Case study: a two-helix minibinder on the phage terminase small subunit

The surface covered by the binder is a helical face of the target. It is mostly nonpolar, built from leucine, valine, isoleucine, alanine and proline side chains, with a few polar groups among them and an acidic residue towards one end. The target is the small subunit of a phage terminase from *Escherichia*, a protein that recognizes viral DNA for packaging; the sequence shown may be one domain of it. The binder is an 80-residue minibinder that meets this face with two helices. Every structure and every binding outcome described here is computed, not measured in the laboratory.

Target sequence: MITPAQQHWQNVMAQRAGRANEGVDHAARTAHEEVLYRLRLAQARLKGVQARSAKAAIKKELLPDFSGWIEGTLEADGGQQDEVIATLMVWAIDCGDLPLALRIGAYVVRHNLIMPDNFGRTAATVLTEQICNPVLTQAGADAD
Starting binder sequence: EKERERKRRREKRKRKEEKELERLLRNFERAKRRLKFRIKETYKNLPPDEREKAEKKYKYMRKIFDLLEEILRAILRRLR

Folding the sequences together gives this model.
């Protein structure tokens, strides 16, 4: 759990990270290491949970703690490789938060970020299989 | 020799992926047109409170379709 001040700091640091093309920004690098550490702790917690629905509930509980990093990263639109933002795209999908998943997904696709996928799937494949196909199936069912 | 075969397999996979993305775009364009038609019918036949609810659902789905189309077109541009 992180405070509103920490959320704001993460937002600012994510933006600085995105805007530091070739320059060294030690504070932004430290902030990225901190958010990645928090992601690793969350992943370790999830590893001990077997039920997919229980995992999704935990991801939904934890996603707000990353909102500063997400919004700052998307705002800066820097495009550097970032395991955190790529993983959070998948978490948003798993939670059924399609607007968030697609906002992050647009960024990931636009900048060709590497996905943290055990099967080596691209962002395009993940978005197609996990969002496009189900949305089209649901749209067909609703029209009926 | 092996490098040439690996390149041929990558190009075949890329063309297959491009064809699948084009199919998805056509499906989303068709779904979006059906949604527009259904909204027109809905306005004619609903009480005001139900009309507002249907309009909110339409705006949400339209937002999702627009975002997905944008993403799919960006992927397709990269493949071409």
């Amino acid at each position: 759990m992180i405070t509103p001040a920490q959320q704001h700091w993460q937002n600012v640091m994510a933006q600085r990270a995105g805007r530091a093309n070739e320059g060294v920004d030690h504070a932004a690098r430290t902030a990225h290491e901190e958010v990645l550490y928090r992601l690793r702790l969350a992943q370790a917690r999830l590893k001990g949970v077997q039920a997919r629905s229980a995992k999704a509930a935990i991801k939904k509980e934890l996603l707000p703690d990353f909102s500063g990093w997400i919004e700052g990263t998307l705002e800066a639109d820097g495009g550097q490789q970032d395991e955190v933002i790529a993983t959070l795209m998948v978490w948003a999908i798993d939670c059924g938060d399609l607007p968030l998943a697609l906002r992050i997904g647009a960024y990931v696709v636009r900048h060709n970020l590497i996905m943290p996928d055990n099967f080596g799937r691209t962002a395009a494949t993940v978005l197609t299989e996990q969002i496009c196909n189900p949305v089209l199936t649901q749209a067909g069912a609703d029209a009926d | 020799e092996k490098e040439r075969e690996r390149k041929r397999r990558r190009e075949k996979r890329k063309r297959k992926e491009e064809k699948e993305l084009e199919r998805l775009l056509r499906n989303f364009e068709r779904a979006k047109r059906r949604l527009k038609f259904r909204i027109k019918e809905t306005y004619k036949n609903l009480p005001p409170d139900e009309r507002e609810k249907a309009e909110k659902k339409y705006k949400y789905m339209r937002k999702i379709f627009d975002l997905l189309e944008e993403i799919l077109r960006a992927i397709l541009r990269r493949l071409r």

On the target, L98, P99, L102, A106 and V109 form one stretch of the contact surface, and A124, T128, I131, C132, V135 and L136 form another. D142 and A143 lie beyond them. In the starting design, helix 1 of the binder places F28 against C132, V135 and L136, and N27 against L136. The R38 side chain hydrogen-bonds to the backbone of A143. Helix 2 supplies most of the nonpolar contact: I64, L68, I71 and I75 run along the target's leucines, valines and alanines, while Y60 rests on P99. K57 forms a salt bridge with the target's D142, and R78 hydrogen-bonds to the backbone of V109. Each trial below is compared with the working design, meaning the best design up to that point.

Trial 1. The mutations are L24Y on helix 1 and K57R on helix 2. Together they are predicted to improve binding by a large margin, and both are carried forward. L24 makes only slight contact with the target's T128, N133 and L136. Y24 lies firmly against T128, C132, N133 and L136 and adds a hydrogen bond to N133. K57 has a salt bridge with D142, whereas R57 in this model only grazes Q138. The contacts therefore suggest that the tyrosine matters more, since it offers both an aromatic ring and a polar group, but the pair is not separated here.

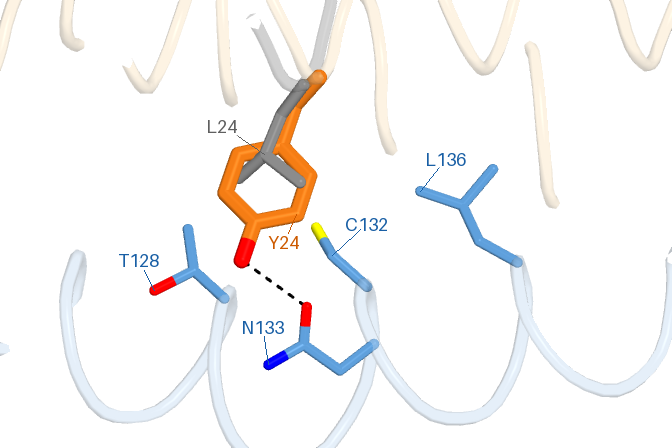
Trial 1, L24Y: the old side chain is gray, the new one orange, and the target's T128, C132, N133 and L136 are blue. Only one of the repeated predictions is pictured each time, with dashes for its possible hydrogen bonds; a bond that most other predictions lack is treated as absent in the text.

Trial 2. The mutation is L67F on helix 2, and predicted affinity is far lower, so the working design stays as it is. L67 packs against the target's L102, and F67 still does. Around it, F65 gains contact with A139, while Y60 loses its contact with P99. A plausible reason is size: the larger phenylalanine ring may disturb its neighbours without adding a new partner of its own.

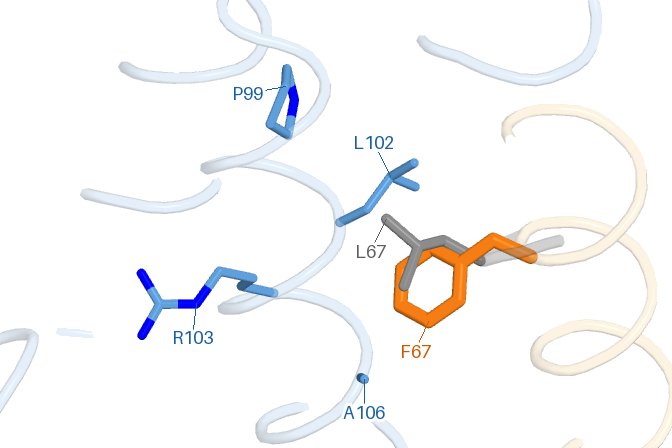
Trial 2, L67F, shown with the target's P99, L102, R103 and A106.

Trial 3. The mutation is L72M on helix 2. Predicted binding is essentially unchanged, and the mutation is not carried forward. L72 packs on the target's C132; M72 touches C132 and T128 only lightly. Nearby, L68 picks up contact with C132 and I71 with L127. Methionine and leucine are both nonpolar and similar in size, which probably explains why the exchange costs so little.

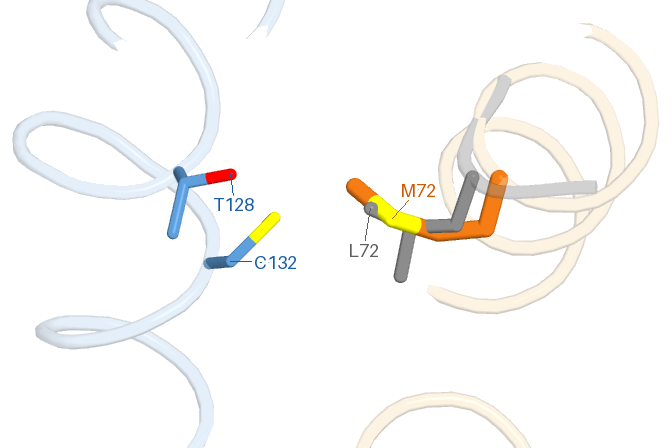
Trial 3, L72M, shown with the target's T128 and C132.

Trial 4. The mutation is L21H on helix 1, and the result is about level with the working design, which is kept. L21 only brushes T128, and H21 has no lasting contact with the target. The predicted pose shifts, however. The binder's E20 gains packing and hydrogen bonds at T122, including one to that residue's backbone, while Y24 loses its contact with C132 and both its packing and its hydrogen bond at N133. These gains and losses may offset each other, though the contacts alone cannot show it.

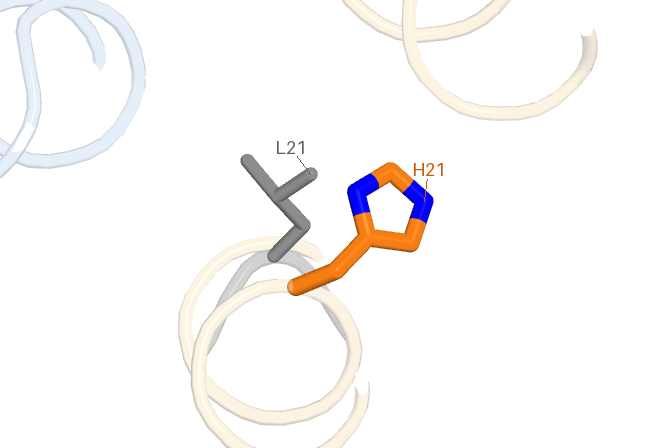
Trial 4, L21H, with the old binder laid onto the new pose; no target residue is close enough to be drawn.

Trial 5. The mutations are R30Q on helix 1 and I64V on helix 2. The pair is predicted to bind more weakly, and neither mutation is kept. Residue 30 has no steady contact with the target before or after the change. I64 packs against L98, P99, L102 and V135; V64 keeps all of these except P99. Valine is smaller than isoleucine, so lost nonpolar contact is a reasonable explanation, but the two mutations are not tested apart.

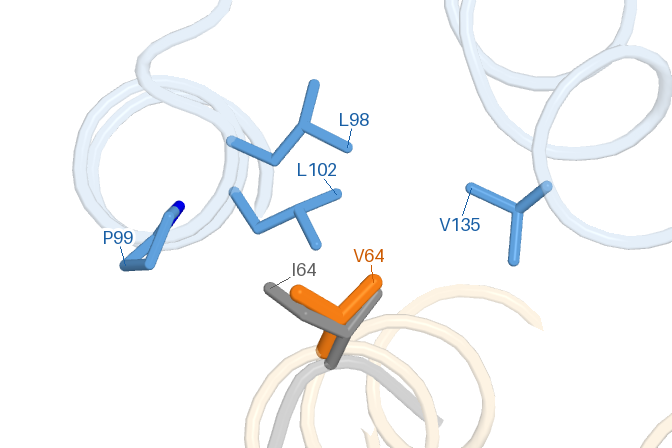
Trial 5, I64V, shown with the target's L98, P99, L102 and V135.

Trial 6. The mutation is L68F on helix 2, and it is predicted to impair binding severely. The working design is retained. L68 sits among the target's L102, I131 and V135, a wholly nonpolar setting. With F68 the model no longer settles on a reliable placement, so no new contacts can be read. Phenylalanine is also nonpolar, which makes its greater bulk, rather than its polarity, the likelier problem.

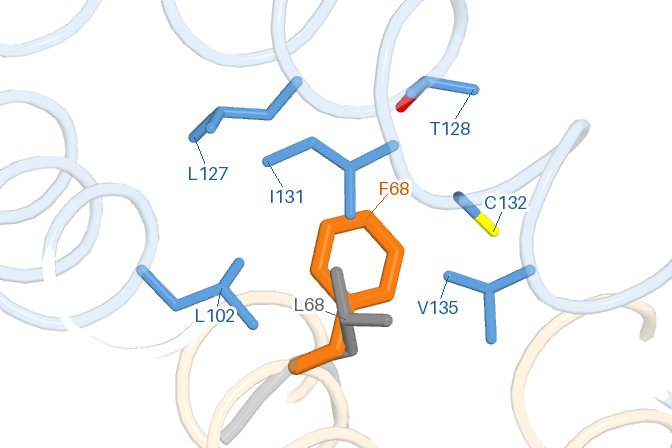
Trial 6, L68F, shown with the target's L102, L127, T128, I131, C132 and V135.

Trial 7. The mutation is R78Q, near the end of helix 2. Predicted binding is improved, and Q78 joins the working design. The R78 side chain hydrogen-bonds to the backbone of V109 and packs on N112. Q78 keeps the hydrogen bond but not the contact with N112, and I71 loses its contact with V109. The contact changes do not account for the gain. One possibility is charge: glutamine is neutral, and the target has a basic residue, R110, beside V109 in its sequence.

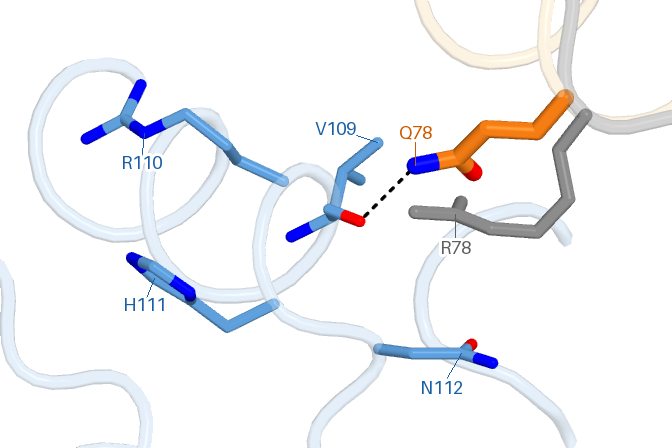
Trial 7, R78Q, shown with the target's V109, R110, H111 and N112.

Trial 8. The mutation is F28Y on helix 1, and the variant is predicted to bind much more weakly; F28 stays. F28 packs against the target's C132, V135 and L136. For Y28 the model gives no dependable position, so its contacts remain unknown. The change adds a single hydroxyl group to the ring, and a likely reason for the loss is that this polar group is poorly suited to such nonpolar surroundings.

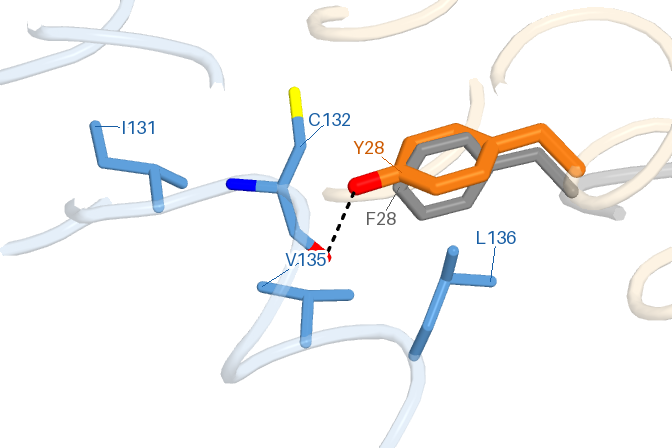
Trial 8, F28Y, shown with the target's I131, C132, V135 and L136.

Trial 9. The mutations are Y24N and R38Y, both on helix 1. Predicted affinity falls drastically, and the working design is unchanged. There, Y24 packs on T128, C132, N133 and L136 and hydrogen-bonds to N133, while the R38 side chain packs on D142 and hydrogen-bonds to its backbone. Neither N24 nor Y38 is placed with confidence. Asparagine lacks an aromatic ring and tyrosine lacks arginine's positive charge, so either change could be costly; this trial cannot divide the blame.

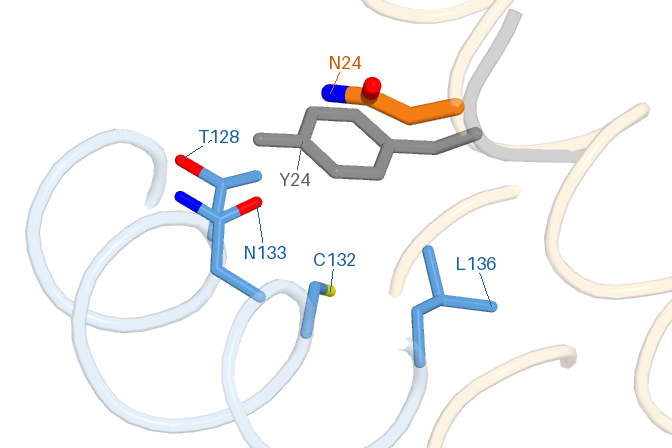
Trial 9, Y24N, laid onto the pose of the earlier design, with the target's T128, C132, N133 and L136.

Trial 10. The mutation is R57Y on helix 2. It leaves predicted binding about where it was, and R57 is kept. In the present working design, R57 forms a salt bridge with the target's D142. Y57 replaces this with a hydrogen bond to D142 and packing against it. The tyrosine gives up the positive charge but can still offer a polar group to the acidic residue, which probably explains the near-even result.

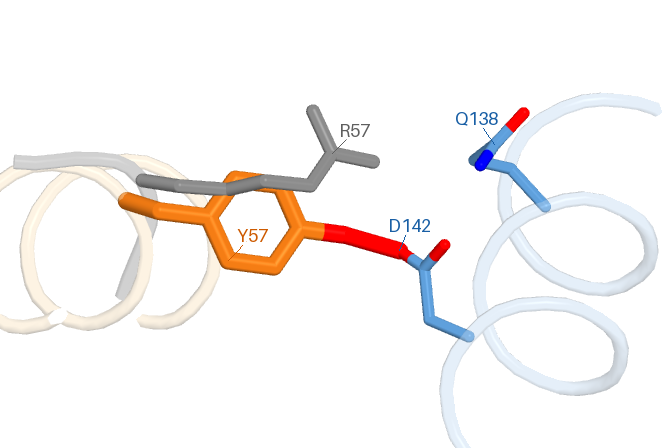
Trial 10, R57Y, shown with the target's Q138 and D142.

Trial 11. The mutations are R38A on helix 1 and R57I on helix 2. Together they are predicted to weaken binding greatly, and neither is adopted. In the working design both arginines address D142: R38 through a hydrogen bond to its backbone and packing, R57 through a salt bridge. The variant has no confidently modelled position for A38 or I57. Both replacements are nonpolar and uncharged, so the loss of polar partners for D142 is a sensible inference, but the pair leaves their shares unknown.

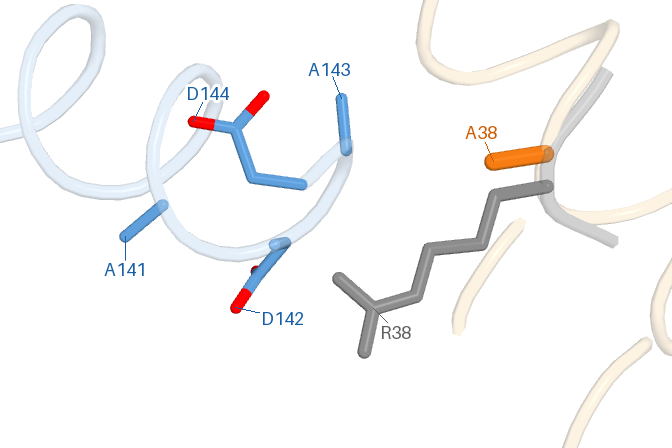
Trial 11, R38A, shown with the target's A141, D142, A143 and D144.

Trial 12. The mutation is Y60K on helix 2, and predicted affinity is lower, so Y60 remains. Y60 packs against the target's P99. K60 finds no steady partner on the target, and the salt bridge between R57 and D142 is lost as well. The tyrosine ring suits a nonpolar proline better than a charged, flexible lysine does, which is the simplest reading of the result.

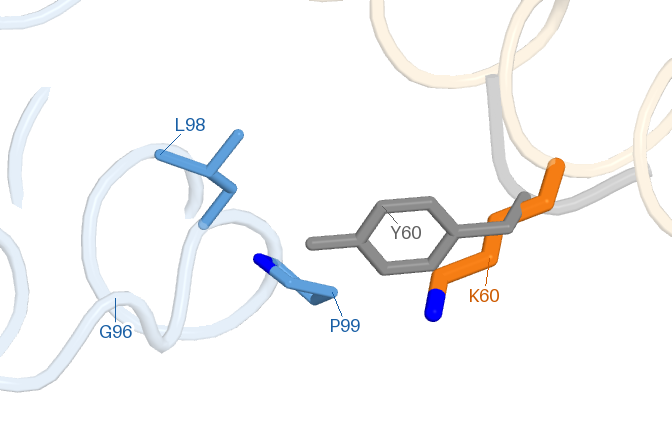
Trial 12, Y60K, shown with the target's G96, L98 and P99.

Trial 13. The mutation is R57I alone, on helix 2. Predicted binding is sharply reduced, and the working design stands. R57 has its salt bridge with D142, whereas I57 cannot be placed reliably. Isoleucine can neither pair with the acidic D142 nor hydrogen-bond to it through its side chain, a likely reason for the loss. The single change also shows that R57I is enough by itself for a large predicted penalty, which leaves the effect of R38A in trial 11 unresolved.

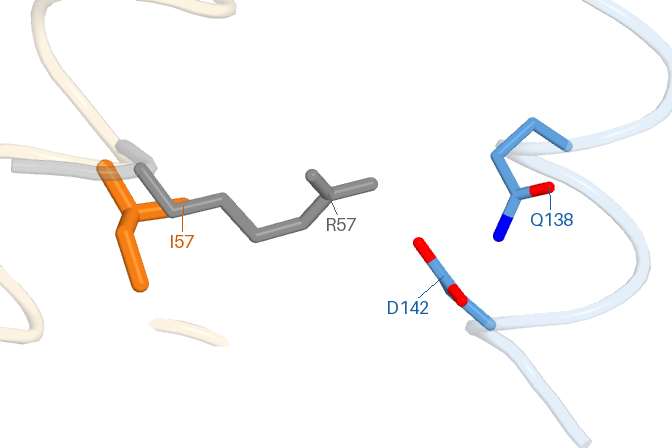
Trial 13, R57I, shown with the target's Q138 and D142.

Trial 14. The mutation is L67D on helix 2. It is predicted to bind more tightly, and D67 enters the working design. L67 packs on the target's L102, and D67 still does. I71 regains contact with V109, while F28 loses contact with V135. The contacts explain little of the gain. An acidic side chain may be favored by the target's basic R103, next to L102 in the sequence, although the model shows no salt bridge between them.

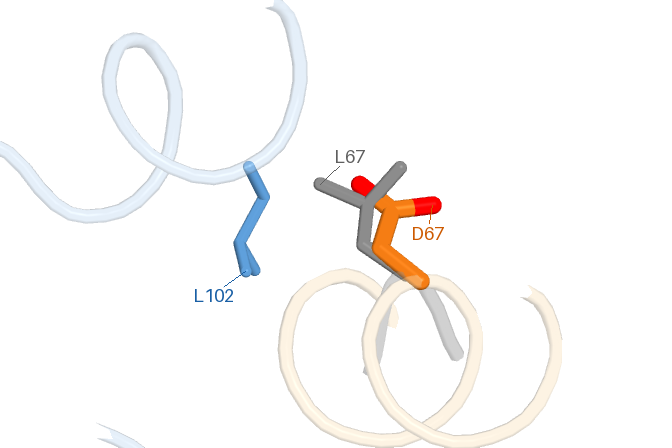
Trial 14, L67D, shown with the target's L102.

Trial 15. The mutation is E20K on helix 1, and it makes no appreciable difference to predicted affinity; E20 is kept. E20 has no steady contact with the target, and K20 only skims T128. Even a full reversal of charge seems to matter little here, probably because the side chain has no firm partner in either form.

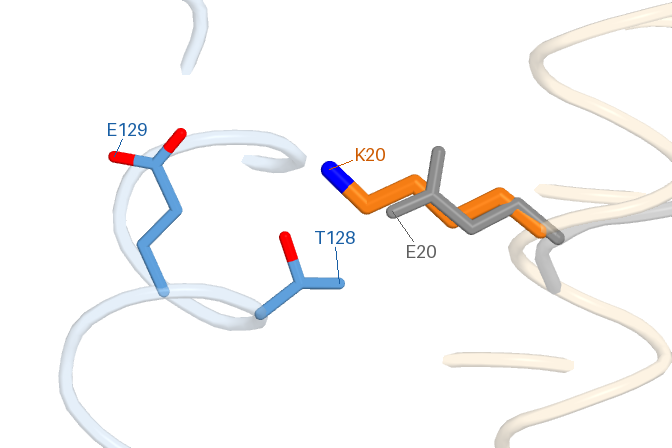
Trial 15, E20K, shown with the target's T128 and E129.

Trial 16. The mutation is R38K on helix 1. The variant is predicted to bind about as well as the working design, which is retained. The R38 side chain hydrogen-bonds to the backbone of D142 and packs on that residue. K38 keeps the hydrogen bond and gives up the packing. Lysine also keeps the positive charge near an acidic residue, which may be why the shorter list of contacts carries no clear cost.

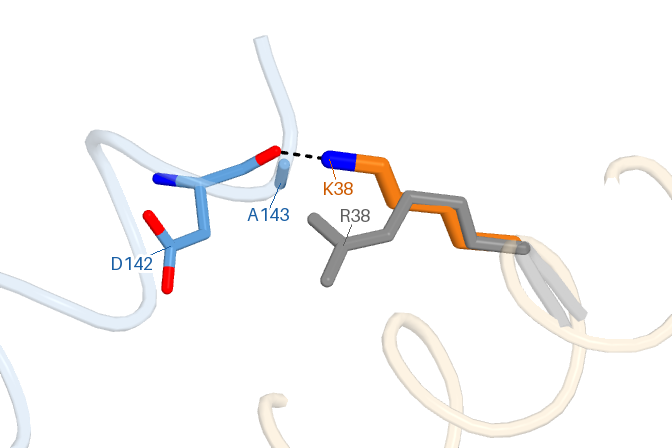
Trial 16, R38K, shown with the target's D142 and A143.

Trial 17. The mutation is F28L on helix 1, and predicted binding holds steady, with F28 kept. F28 packs on C132 and L136 in the current working design. L28 holds on to L136 only, while L68 on helix 2 takes up contact with C132. Leucine is smaller but equally nonpolar. Set beside the large predicted loss with F28Y, this suggests that the position needs a nonpolar side chain more than it needs a ring.

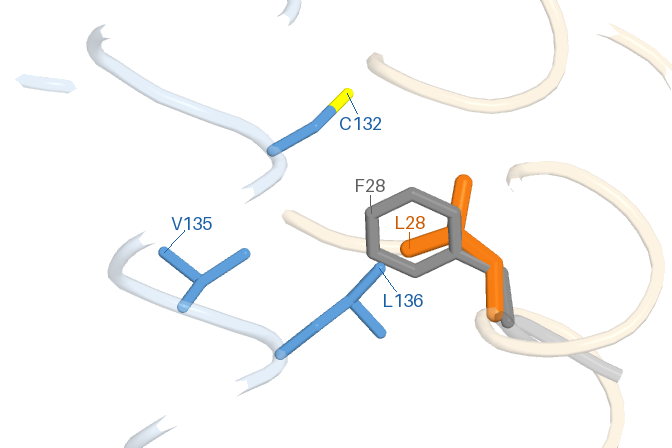
Trial 17, F28L, shown with the target's C132, V135 and L136.

Trial 18. The mutation is Q78N on helix 2. Predicted affinity is much the same, and Q78 is not replaced. The side chain of N78, like that of Q78, hydrogen-bonds to the backbone of V109. Elsewhere F28 gains contact with V135, while R34 loses A143 and I71 loses V109. Asparagine is shorter but carries the same kind of neutral polar group, so the preserved hydrogen bond probably accounts for the small effect.

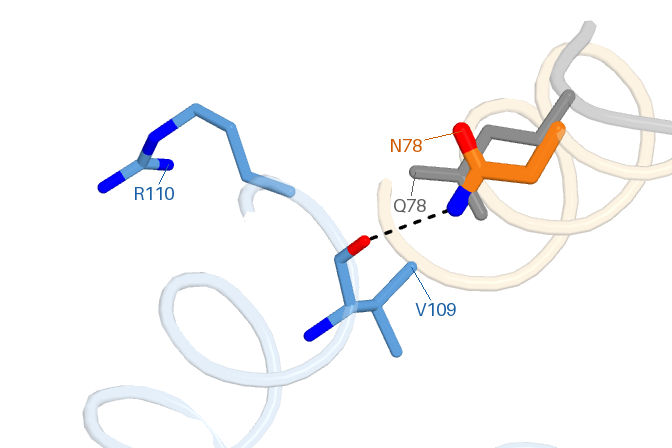
Trial 18, Q78N, shown with the target's V109 and R110.

Trial 19. The mutation is Y24F on helix 1, and it is predicted to impair binding severely, so Y24 is kept. Y24 packs on T128, C132, N133 and L136 and hydrogen-bonds to N133. F24 retains only T128. L68 gains contact with C132, and R34 loses A143. Phenylalanine keeps the ring and lacks only the hydroxyl, so the loss most likely reflects the missing hydrogen bond to N133 and the contacts that disappear with it.

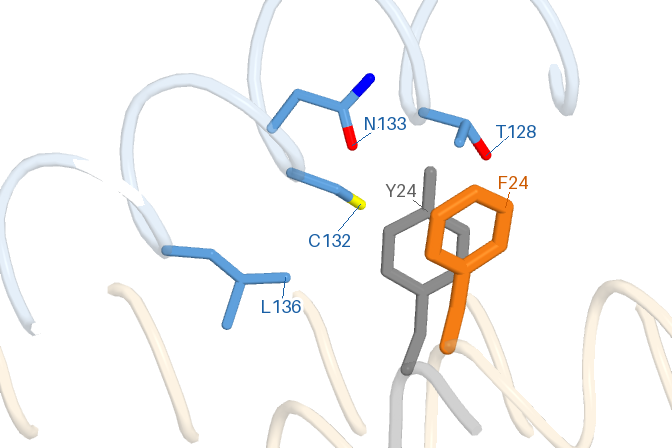
Trial 19, Y24F, shown with the target's T128, C132, N133 and L136.

The best design overall is the one reached in trial 14. It differs from the start by L24Y, K57R, L67D and R78Q, and its predicted affinity is far higher than that of the starting design. Its interface is modelled with confidence, but whether it binds in reality is unknown.

Final binder sequence: EKERERKRRREKRKRKEEKELERYLRNFERAKRRLKFRIKETYKNLPPDEREKAEKRYKYMRKIFDDLEEILRAILRQLR

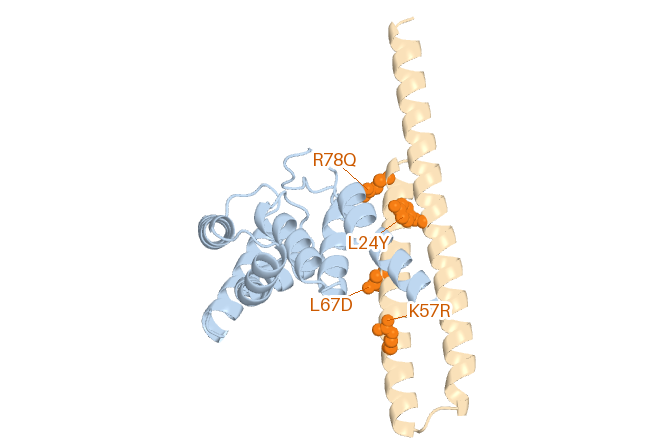
The whole final complex, with the target in pale blue, the binder in pale orange, and the side chains that differ from the start as orange spheres.

What this target wants from a binder

The predictions favor a nonpolar core with polar groups at a few definite places. On helix 1, position 24 calls for tyrosine: its ring covers T128, C132 and L136, and its hydroxyl appears to matter because of N133. Phenylalanine there is strongly disfavored. Position 28, facing C132 and L136, accepts phenylalanine or leucine but not tyrosine.

On helix 2, I64, L68, I71 and I75 make up much of the nonpolar contact. Extra bulk at position 68 is predicted to be very costly. Trimming I64 to valine may also hurt, although that change came together with R30Q. Position 72 takes leucine or methionine equally well, and position 60 favors tyrosine over lysine against P99.

The acidic D142 wants a polar partner. At position 57, arginine and tyrosine are predicted to serve about equally, while isoleucine is a poor choice. At position 38, arginine and lysine are near equals; alanine and tyrosine appeared only in poor pairs, so their own effects are uncertain.

Position 78 favors a small neutral polar side chain, glutamine or asparagine, that can hydrogen-bond to the backbone of V109. Position 67 favors aspartate over leucine and strongly disfavors phenylalanine, for reasons the contacts leave open. Positions 20 and 21 have little steady contact and tolerate the changes seen there.

In general, the predictions advise against adding bulk where leucine already fits, against placing a hydroxyl in the nonpolar patch around F28, and against leaving D142 without a polar partner.